Scientist: What surface does this antibody Fv cover on its target, a bacterial ATPase? Here are the sequences.

Target: MNKALYIALSFLISTSVFGQKKADVTFSVRGNCGMCEEKIEAAYDVKGIVSADYDLEHEEMHVVYKTKYFNCIMCVQRLAANVGYDTQDVKANDDVYNELADCCKYRTSEQKKSCSGNH

Starting design: VH: EVQLVESGGGLVKPGGSLRLSCAASGFDFDDFAMHWVRQTPEKRLEWVATIRGGSNKKYFPDSVKGRFTISRDNAKNSLYLQMNSLRAEDTAVYYCARIYDDPYDIYITALAVWGQGTTVTVSS VL: DIVMTQTPLSLSVTPGQPASISCKSSQRLLYFDGLSRLNWYLQKPGQSPQLLIYYASTRFSGVPDRFSGSGSGTDFTLKISRVEAEDVGVYYCMQSLQFPRTFGGGTKVEIK

Here is the predicted structure of the unmutated complex.
Amino acid sequence: MNKALYIALSFLISTSVFGQKKADVTFSVRGNCGMCEEKIEAAYDVKGIVSADYDLEHEEMHVVYKTKYFNCIMCVQRLAANVGYDTQDVKANDDVYNELADCCKYRTSEQKKSCSGNH
Amino acid sequence: EVQLVESGGGLVKPGGSLRLSCAASGFDFDDFAMHWVRQTPEKRLEWVATIRGGSNKKYFPDSVKGRFTISRDNAKNSLYLQMNSLRAEDTAVYYCARIYDDPYDIYITALAVWGQGTTVTVSS
Amino acid sequence: DIVMTQTPLSLSVTPGQPASISCKSSQRLLYFDGLSRLNWYLQKPGQSPQLLIYYASTRFSGVPDRFSGSGSGTDFTLKISRVEAEDVGVYYCMQSLQFPRTFGGGTKVEIK
């Protein structure tokens, strides 16, 4: 009885302190080369993305975004999938994947690679 | 009205330093990554730097990496470009820029808002 | 880096005649949505660049319909159906698919 009353009061106090809402998420994104990292991170250069940091070694994407602009965790993952990279919950379209450079074809290669070009 | 206004350009000797500023108004500044683009005397355009709203991720082409630093102060709606170890090839008009803000399409990456530019001349 | 190649370097056009500008990218610019991340800009004398076209073919707000963009993959074209005096300047293509963002070398359009 008394704990339910305190919970209700806490909820009222919490709802009165609405600020700008951000979400902080981490999800896997397939990738095997430095060119993958550059393309994946460039896909997050859109309104409402506060930060986007891809870790190639662990195939892990860390995104902070404003929930005003993205109301779906899969919508944030879809940004990477849209440029050819399978995520934790979203598979990239096969045609987009197949247009990746051969050195970035992560579905058929498990090793991290250095694509041709400057080291 | 959305505006970007650059300042801080001038004449600098090779090896010198210069700090450019961009004052932003008319939009929620921290919603957007901000960009610097320069135009050489030969009228070629070159992207120079990008910083995200959170300031923890910054991007540069190889031509300026290690010499230029980008920063922002979201409380002041201000963007900065610190240019060190300047070379003659850094002579250009420097623009700050922002992507097109369309309320119906959040995936647009085109740079639609540009300032008037500030001129940097690197010369002995 | 994605290299953007524009041709021609300059055009001299009789007023009211069409003009066409080519932009080729060293890599495909397609997105999964079928929209190429290819943008066109006009820089009029003494002004900053202004956006004309995004998604290869979508006109920016307020751009006259005499400007049209086409192409996909690596080959893109900007057409001006009837060149007017106010269309004089330098035209640039730019890719916004990946870092570094890269521009074409520019095409200067003049009136004869």

Colleague: It covers several helices, an exposed strand and the loop leading into it, a surface that mixes charged and hydrophobic side chains. All structures and binding changes here are computed rather than measured, with each variant judged by a prediction model's score for its interface. Numbering runs sequentially along each chain, not by an antibody scheme.

Scientist: What happens with heavy-chain aspartate 31 to asparagine plus glycine 54 to aspartate?

Colleague: Predicted affinity decreases. Heavy-chain Asn31 trades a salt bridge with target Lys66 for a hydrogen bond and loses target Tyr69. Heavy-chain Asp54 gains a hydrogen bond to target Ser51, and heavy-chain Asp28 now pairs with Lys66, but these apparently don't compensate.

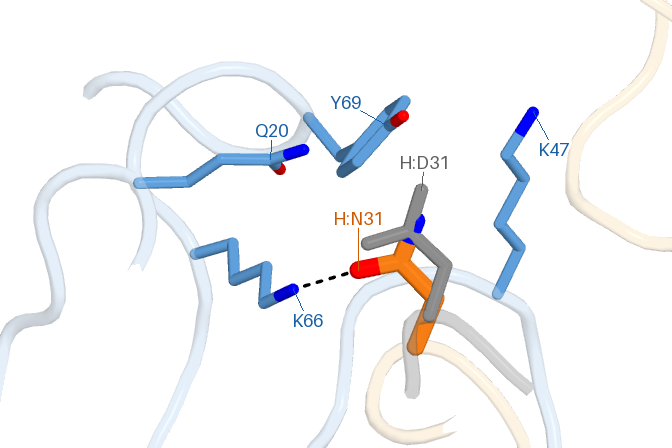
Heavy-chain aspartate 31 to asparagine, old side chain gray and new orange, with target Lys47, Lys66 and Tyr69 in blue. The close-ups each come from a single predicted structure, whose polar contacts are dashed; the description keeps to bonds found in a majority of the models.

Scientist: And light-chain glutamine 27 to valine?

Colleague: The score is about level. This CDR-L1 glutamine only grazes target Met35, and valine makes no lasting contact, so little seems at stake.

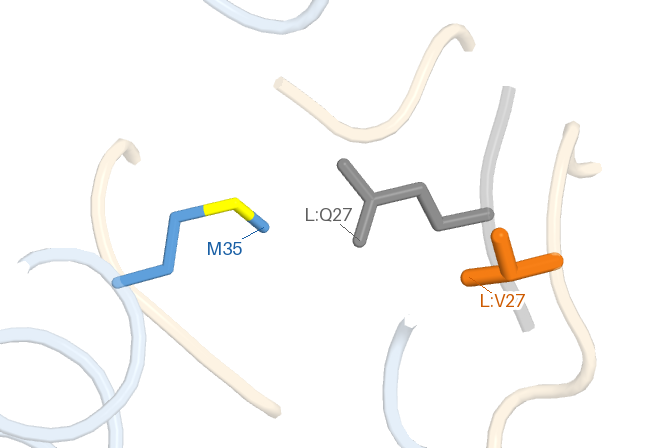
Light-chain glutamine 27 to valine, with target Met35.

Scientist: What about light-chain phenylalanine 99 to leucine, in CDR-L3?

Colleague: Predicted affinity holds steady. Both side chains rest against target Ala42, suggesting that this hydrophobic contact needs no aromatic ring.

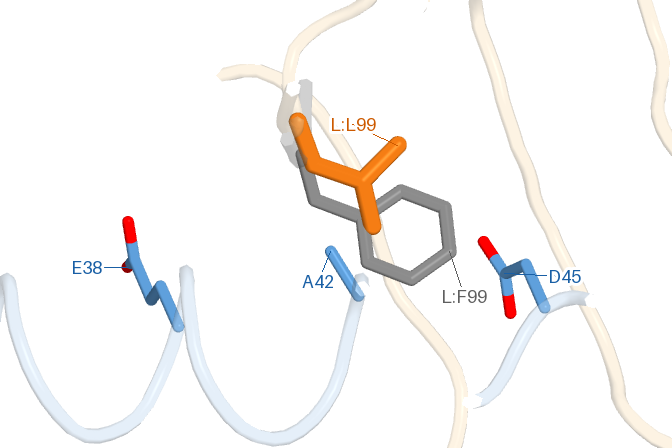
Light-chain phenylalanine 99 to leucine, with target Glu38, Ala42 and Asp45.

Scientist: How does light-chain tyrosine 31 to asparagine fare?

Colleague: It is expected to bind about as well. Tyrosine lies against target Asn82 and Val83, which asparagine hardly reaches, and light-chain Phe32 loses its backbone hydrogen bond to Asn82. The contacts don't explain why these losses are tolerated.

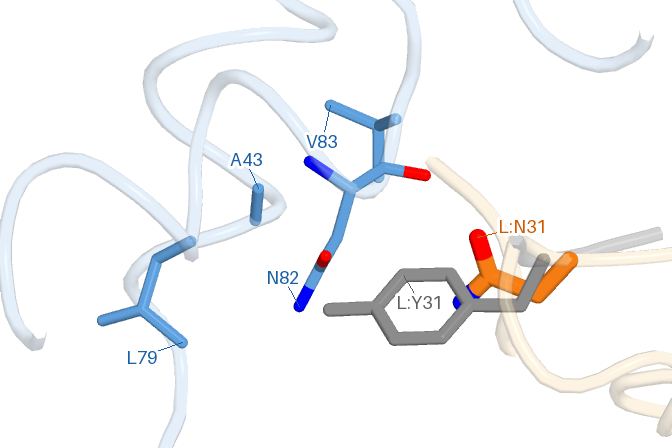
Light-chain tyrosine 31 to asparagine, with target Asn82 and Val83.

Scientist: And light-chain glutamine 98 to leucine?

Colleague: The score hardly moves. Either residue leans on target Lys39, so the amide appears dispensable. The starting design remains the best design so far.

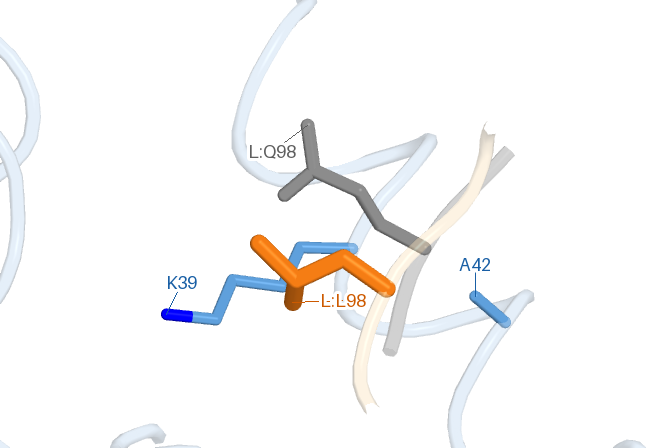
Light-chain glutamine 98 to leucine, with target Lys39 and Ala42.

Scientist: Suppose heavy-chain glycine 53 to asparagine comes with light-chain leucine 97 to tryptophan.

Colleague: That candidate is far inferior by the score. Originally the glycine brushes target Val50 and the leucine contacts target Lys39. Larger side chains might crowd either site, but no reliable pose emerges, and neither swap can be blamed alone.

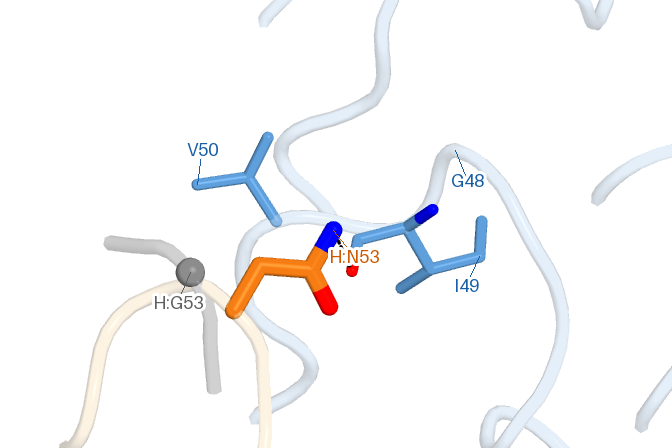
Heavy-chain glycine 53 to asparagine, with target Gly48, Ile49 and Val50.

Scientist: What does heavy-chain aspartate 101 to leucine do?

Colleague: Predicted affinity decreases sharply. This CDR-H3 aspartate forms a salt bridge with target Lys47, which leucine cannot do. The lost charge is a likely cause, though the variant's placement is uncertain.

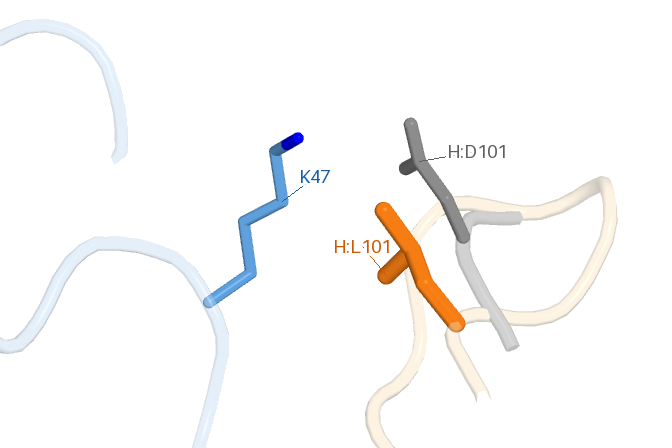
Heavy-chain aspartate 101 to leucine, with target Lys47.

Scientist: How about heavy-chain aspartate 28 to threonine with asparagine 56 to aspartate?

Colleague: This is expected to be a stronger binder, and it becomes the best design so far. In CDR-H2, Asp56 hydrogen-bonds to target Ser51, which asparagine only skims, and a carboxylate is a good acceptor for a hydroxyl. Heavy-chain position 28 stays peripheral, grazing target Lys68 before and Lys66 after. The new bond may explain the gain, but the swaps aren't separated, and both carry forward.

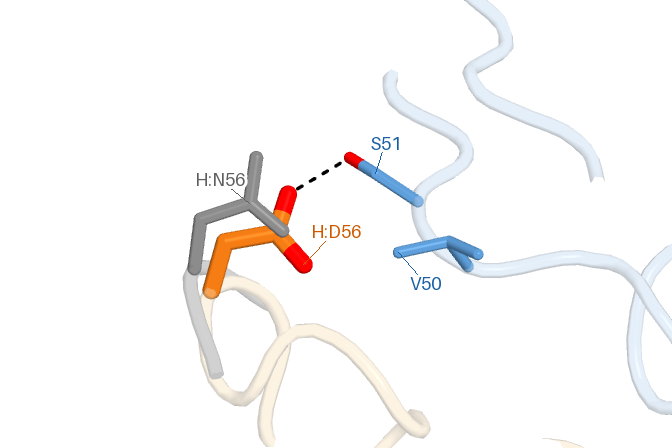
Heavy-chain asparagine 56 to aspartate, with target Val50 and Ser51.

Scientist: From there, what of heavy-chain aspartate 56 to phenylalanine and tyrosine 59 to aspartate?

Colleague: The pair is inferior by the score. Phenylalanine gives up the bond to target Ser51. Heavy-chain Tyr59 lies against target Glu41 and hydrogen-bonds to it, whereas aspartate brings a like charge close. Either change could contribute.

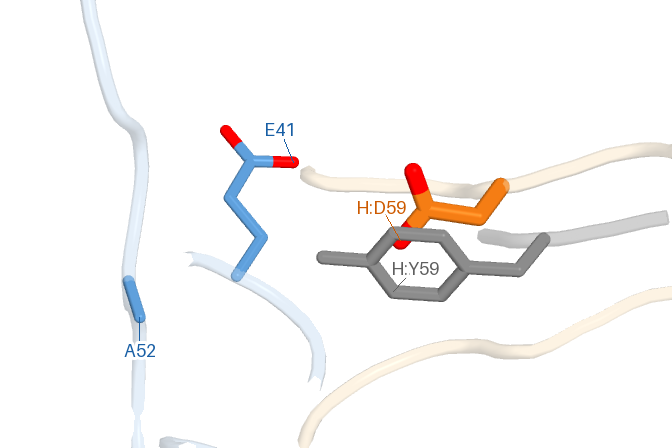
Heavy-chain tyrosine 59 to aspartate, with target Glu41 and Ala52.

Scientist: And heavy-chain aspartate 101 to glutamine?

Colleague: A much weaker binder is expected. Glutamine still touches target Lys47 but forms no salt bridge, and elsewhere the bond to target Ser51 disappears. With both a polar and a hydrophobic replacement faring badly, the negative charge appears to be what matters.

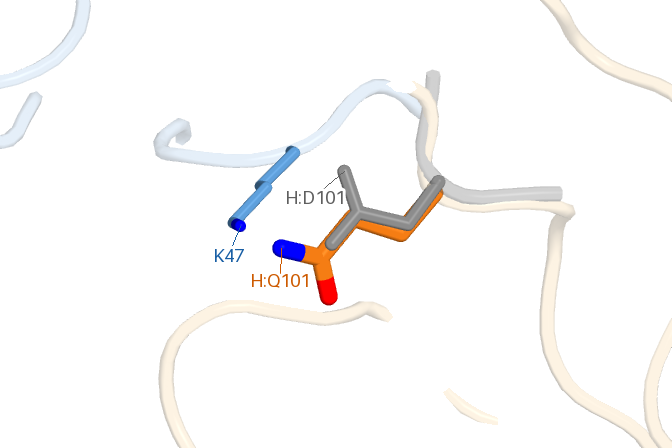
Heavy-chain aspartate 101 to glutamine, with target Lys47.

Scientist: What comes of heavy-chain glycine 54 to tyrosine with light-chain tyrosine 31 to phenylalanine?

Colleague: By the score, it is far inferior. The glycine's backbone hydrogen-bonds to that of target Val50, a close approach that a ring might obstruct. The light-chain swap removes a hydroxyl from the ring beside target Asn82 and Val83. The complex isn't modelled confidently, so the cause stays open.

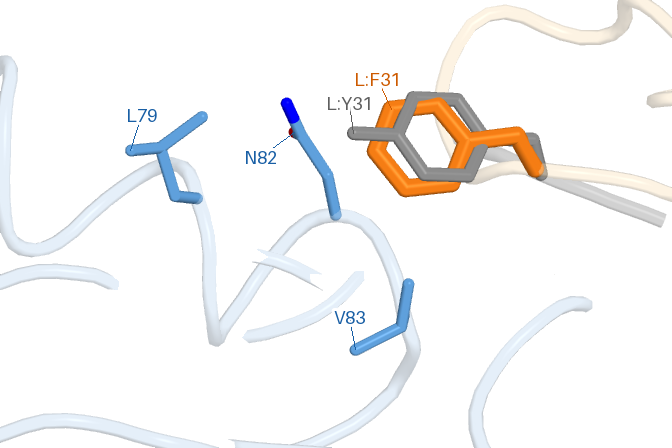
Light-chain tyrosine 31 to phenylalanine, laid onto the earlier design's pose, with target Leu79, Asn82 and Val83.

Scientist: And heavy-chain glycine 54 to arginine by itself?

Colleague: Predicted affinity decreases steeply. There is no dependable pose to inspect, but this swap isolates the position. Every candidate replacing this glycine loses ground, suggesting that the backbone contact with target Val50 benefits from its small size or conformational freedom.

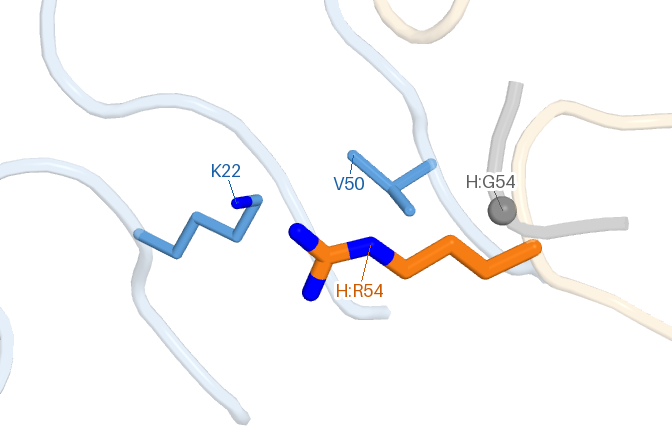
Heavy-chain glycine 54 to arginine, with target Lys22 and Val50.

Scientist: Take heavy-chain aspartate 56 to leucine together with light-chain tyrosine 31 to leucine.

Colleague: That is expected to bind much more weakly. Heavy-chain Leu56 loses the hydrogen bond to target Ser51. Light-chain Leu31 still meets target Asn82 and Val83, but its neighbours loosen: Leu30 leaves target Glu99, and Phe32 loses its backbone bond to Asn82. Both swaps may play a part.

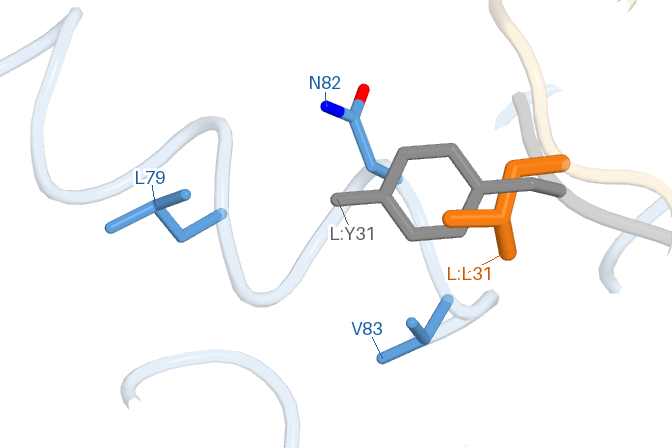
Light-chain tyrosine 31 to leucine, with target Leu79, Asn82 and Val83.

Scientist: What if light-chain tyrosine 31 to leucine is paired with heavy-chain threonine 28 to aspartate?

Colleague: It is inferior by the score to the best design so far, though less severely. The same light-chain contacts vanish, and heavy-chain position 28 loses its faint touch on target Lys66. The milder drop fits a useful role for the retained heavy-chain Asp56, without isolating it.

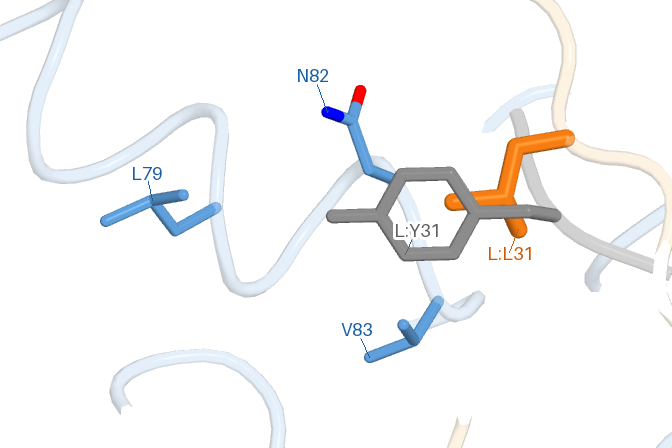
Light-chain tyrosine 31 to leucine in this pairing, with target Leu79, Asn82 and Val83.

Scientist: How does heavy-chain glycine 53 to alanine fare?

Colleague: Predicted affinity increases, so the alanine is kept. Like glycine, it only brushes target Ile49 and Val50, while heavy-chain Lys57 now settles against target Asp53. The methyl group may steady CDR-H2 where a larger asparagine might not fit, but its own contacts don't explain the gain.

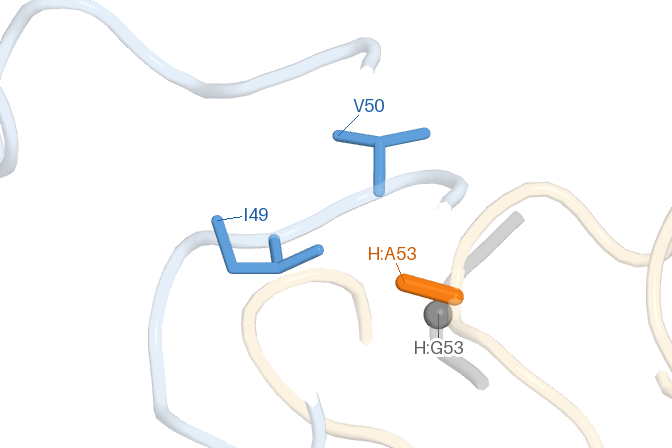
Heavy-chain glycine 53 to alanine, with target Ile49 and Val50.

Scientist: And heavy-chain arginine 52 to phenylalanine?

Colleague: This candidate is far superior by the score, and the swap is kept. Arginine hydrogen-bonds to the backbones of target Glu41 and Tyr44 and lies against Tyr44, Ser51 and Ala52. Phenylalanine gives up those bonds and nestles among target Tyr44, Asp45, Ile49 and Val50, while heavy-chain Ala53 gains a backbone hydrogen bond with Val50. The ring probably suits this largely hydrophobic patch and helps seat the loop against the strand.

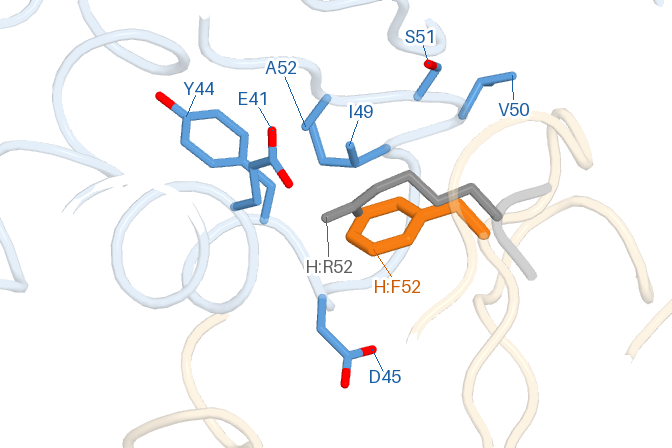
Heavy-chain arginine 52 to phenylalanine, with target Glu41, Tyr44, Asp45, Ile49 and Val50.

Scientist: Which design is best overall?

Colleague: The one carrying heavy-chain Thr28, Phe52, Ala53 and Asp56, with the light chain unchanged. It is expected to be a much stronger binder than the start, and its interface is modelled confidently.

Final design: VH: EVQLVESGGGLVKPGGSLRLSCAASGFTFDDFAMHWVRQTPEKRLEWVATIFAGSDKKYFPDSVKGRFTISRDNAKNSLYLQMNSLRAEDTAVYYCARIYDDPYDIYITALAVWGQGTTVTVSS VL: DIVMTQTPLSLSVTPGQPASISCKSSQRLLYFDGLSRLNWYLQKPGQSPQLLIYYASTRFSGVPDRFSGSGSGTDFTLKISRVEAEDVGVYYCMQSLQFPRTFGGGTKVEIK

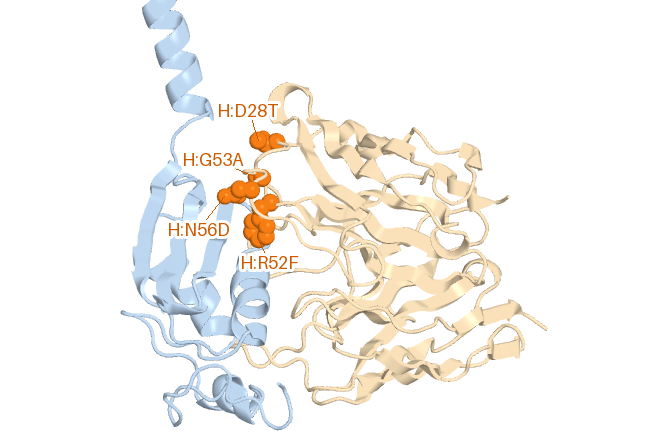
The final complex, target pale blue and binder pale orange, with side chains that differ from the start as orange spheres.

Scientist: So what does this target want from a binder?

Colleague: The predictions favor a CDR-H2 fitted closely to the strand around target Val50. That means an aromatic ring at heavy-chain 52, a small alanine at 53, glycine at 54 and probably aspartate at 56 to meet target Ser51. They strongly favor a negative charge at heavy-chain 101, facing target Lys47. Paired swaps suggest, less firmly, keeping heavy-chain Asp31 for target Lys66 and heavy-chain Tyr59 for target Glu41.

Light-chain positions 27, 31, 98 and 99 each tolerate the lone swap tried there, although every pair involving light-chain 31 scores lower. The things to avoid, by these predictions, are a neutral residue at heavy-chain 101, bulk at heavy-chain 54, and probably a hydrophobic residue at heavy-chain 56 or an acid beside target Glu41.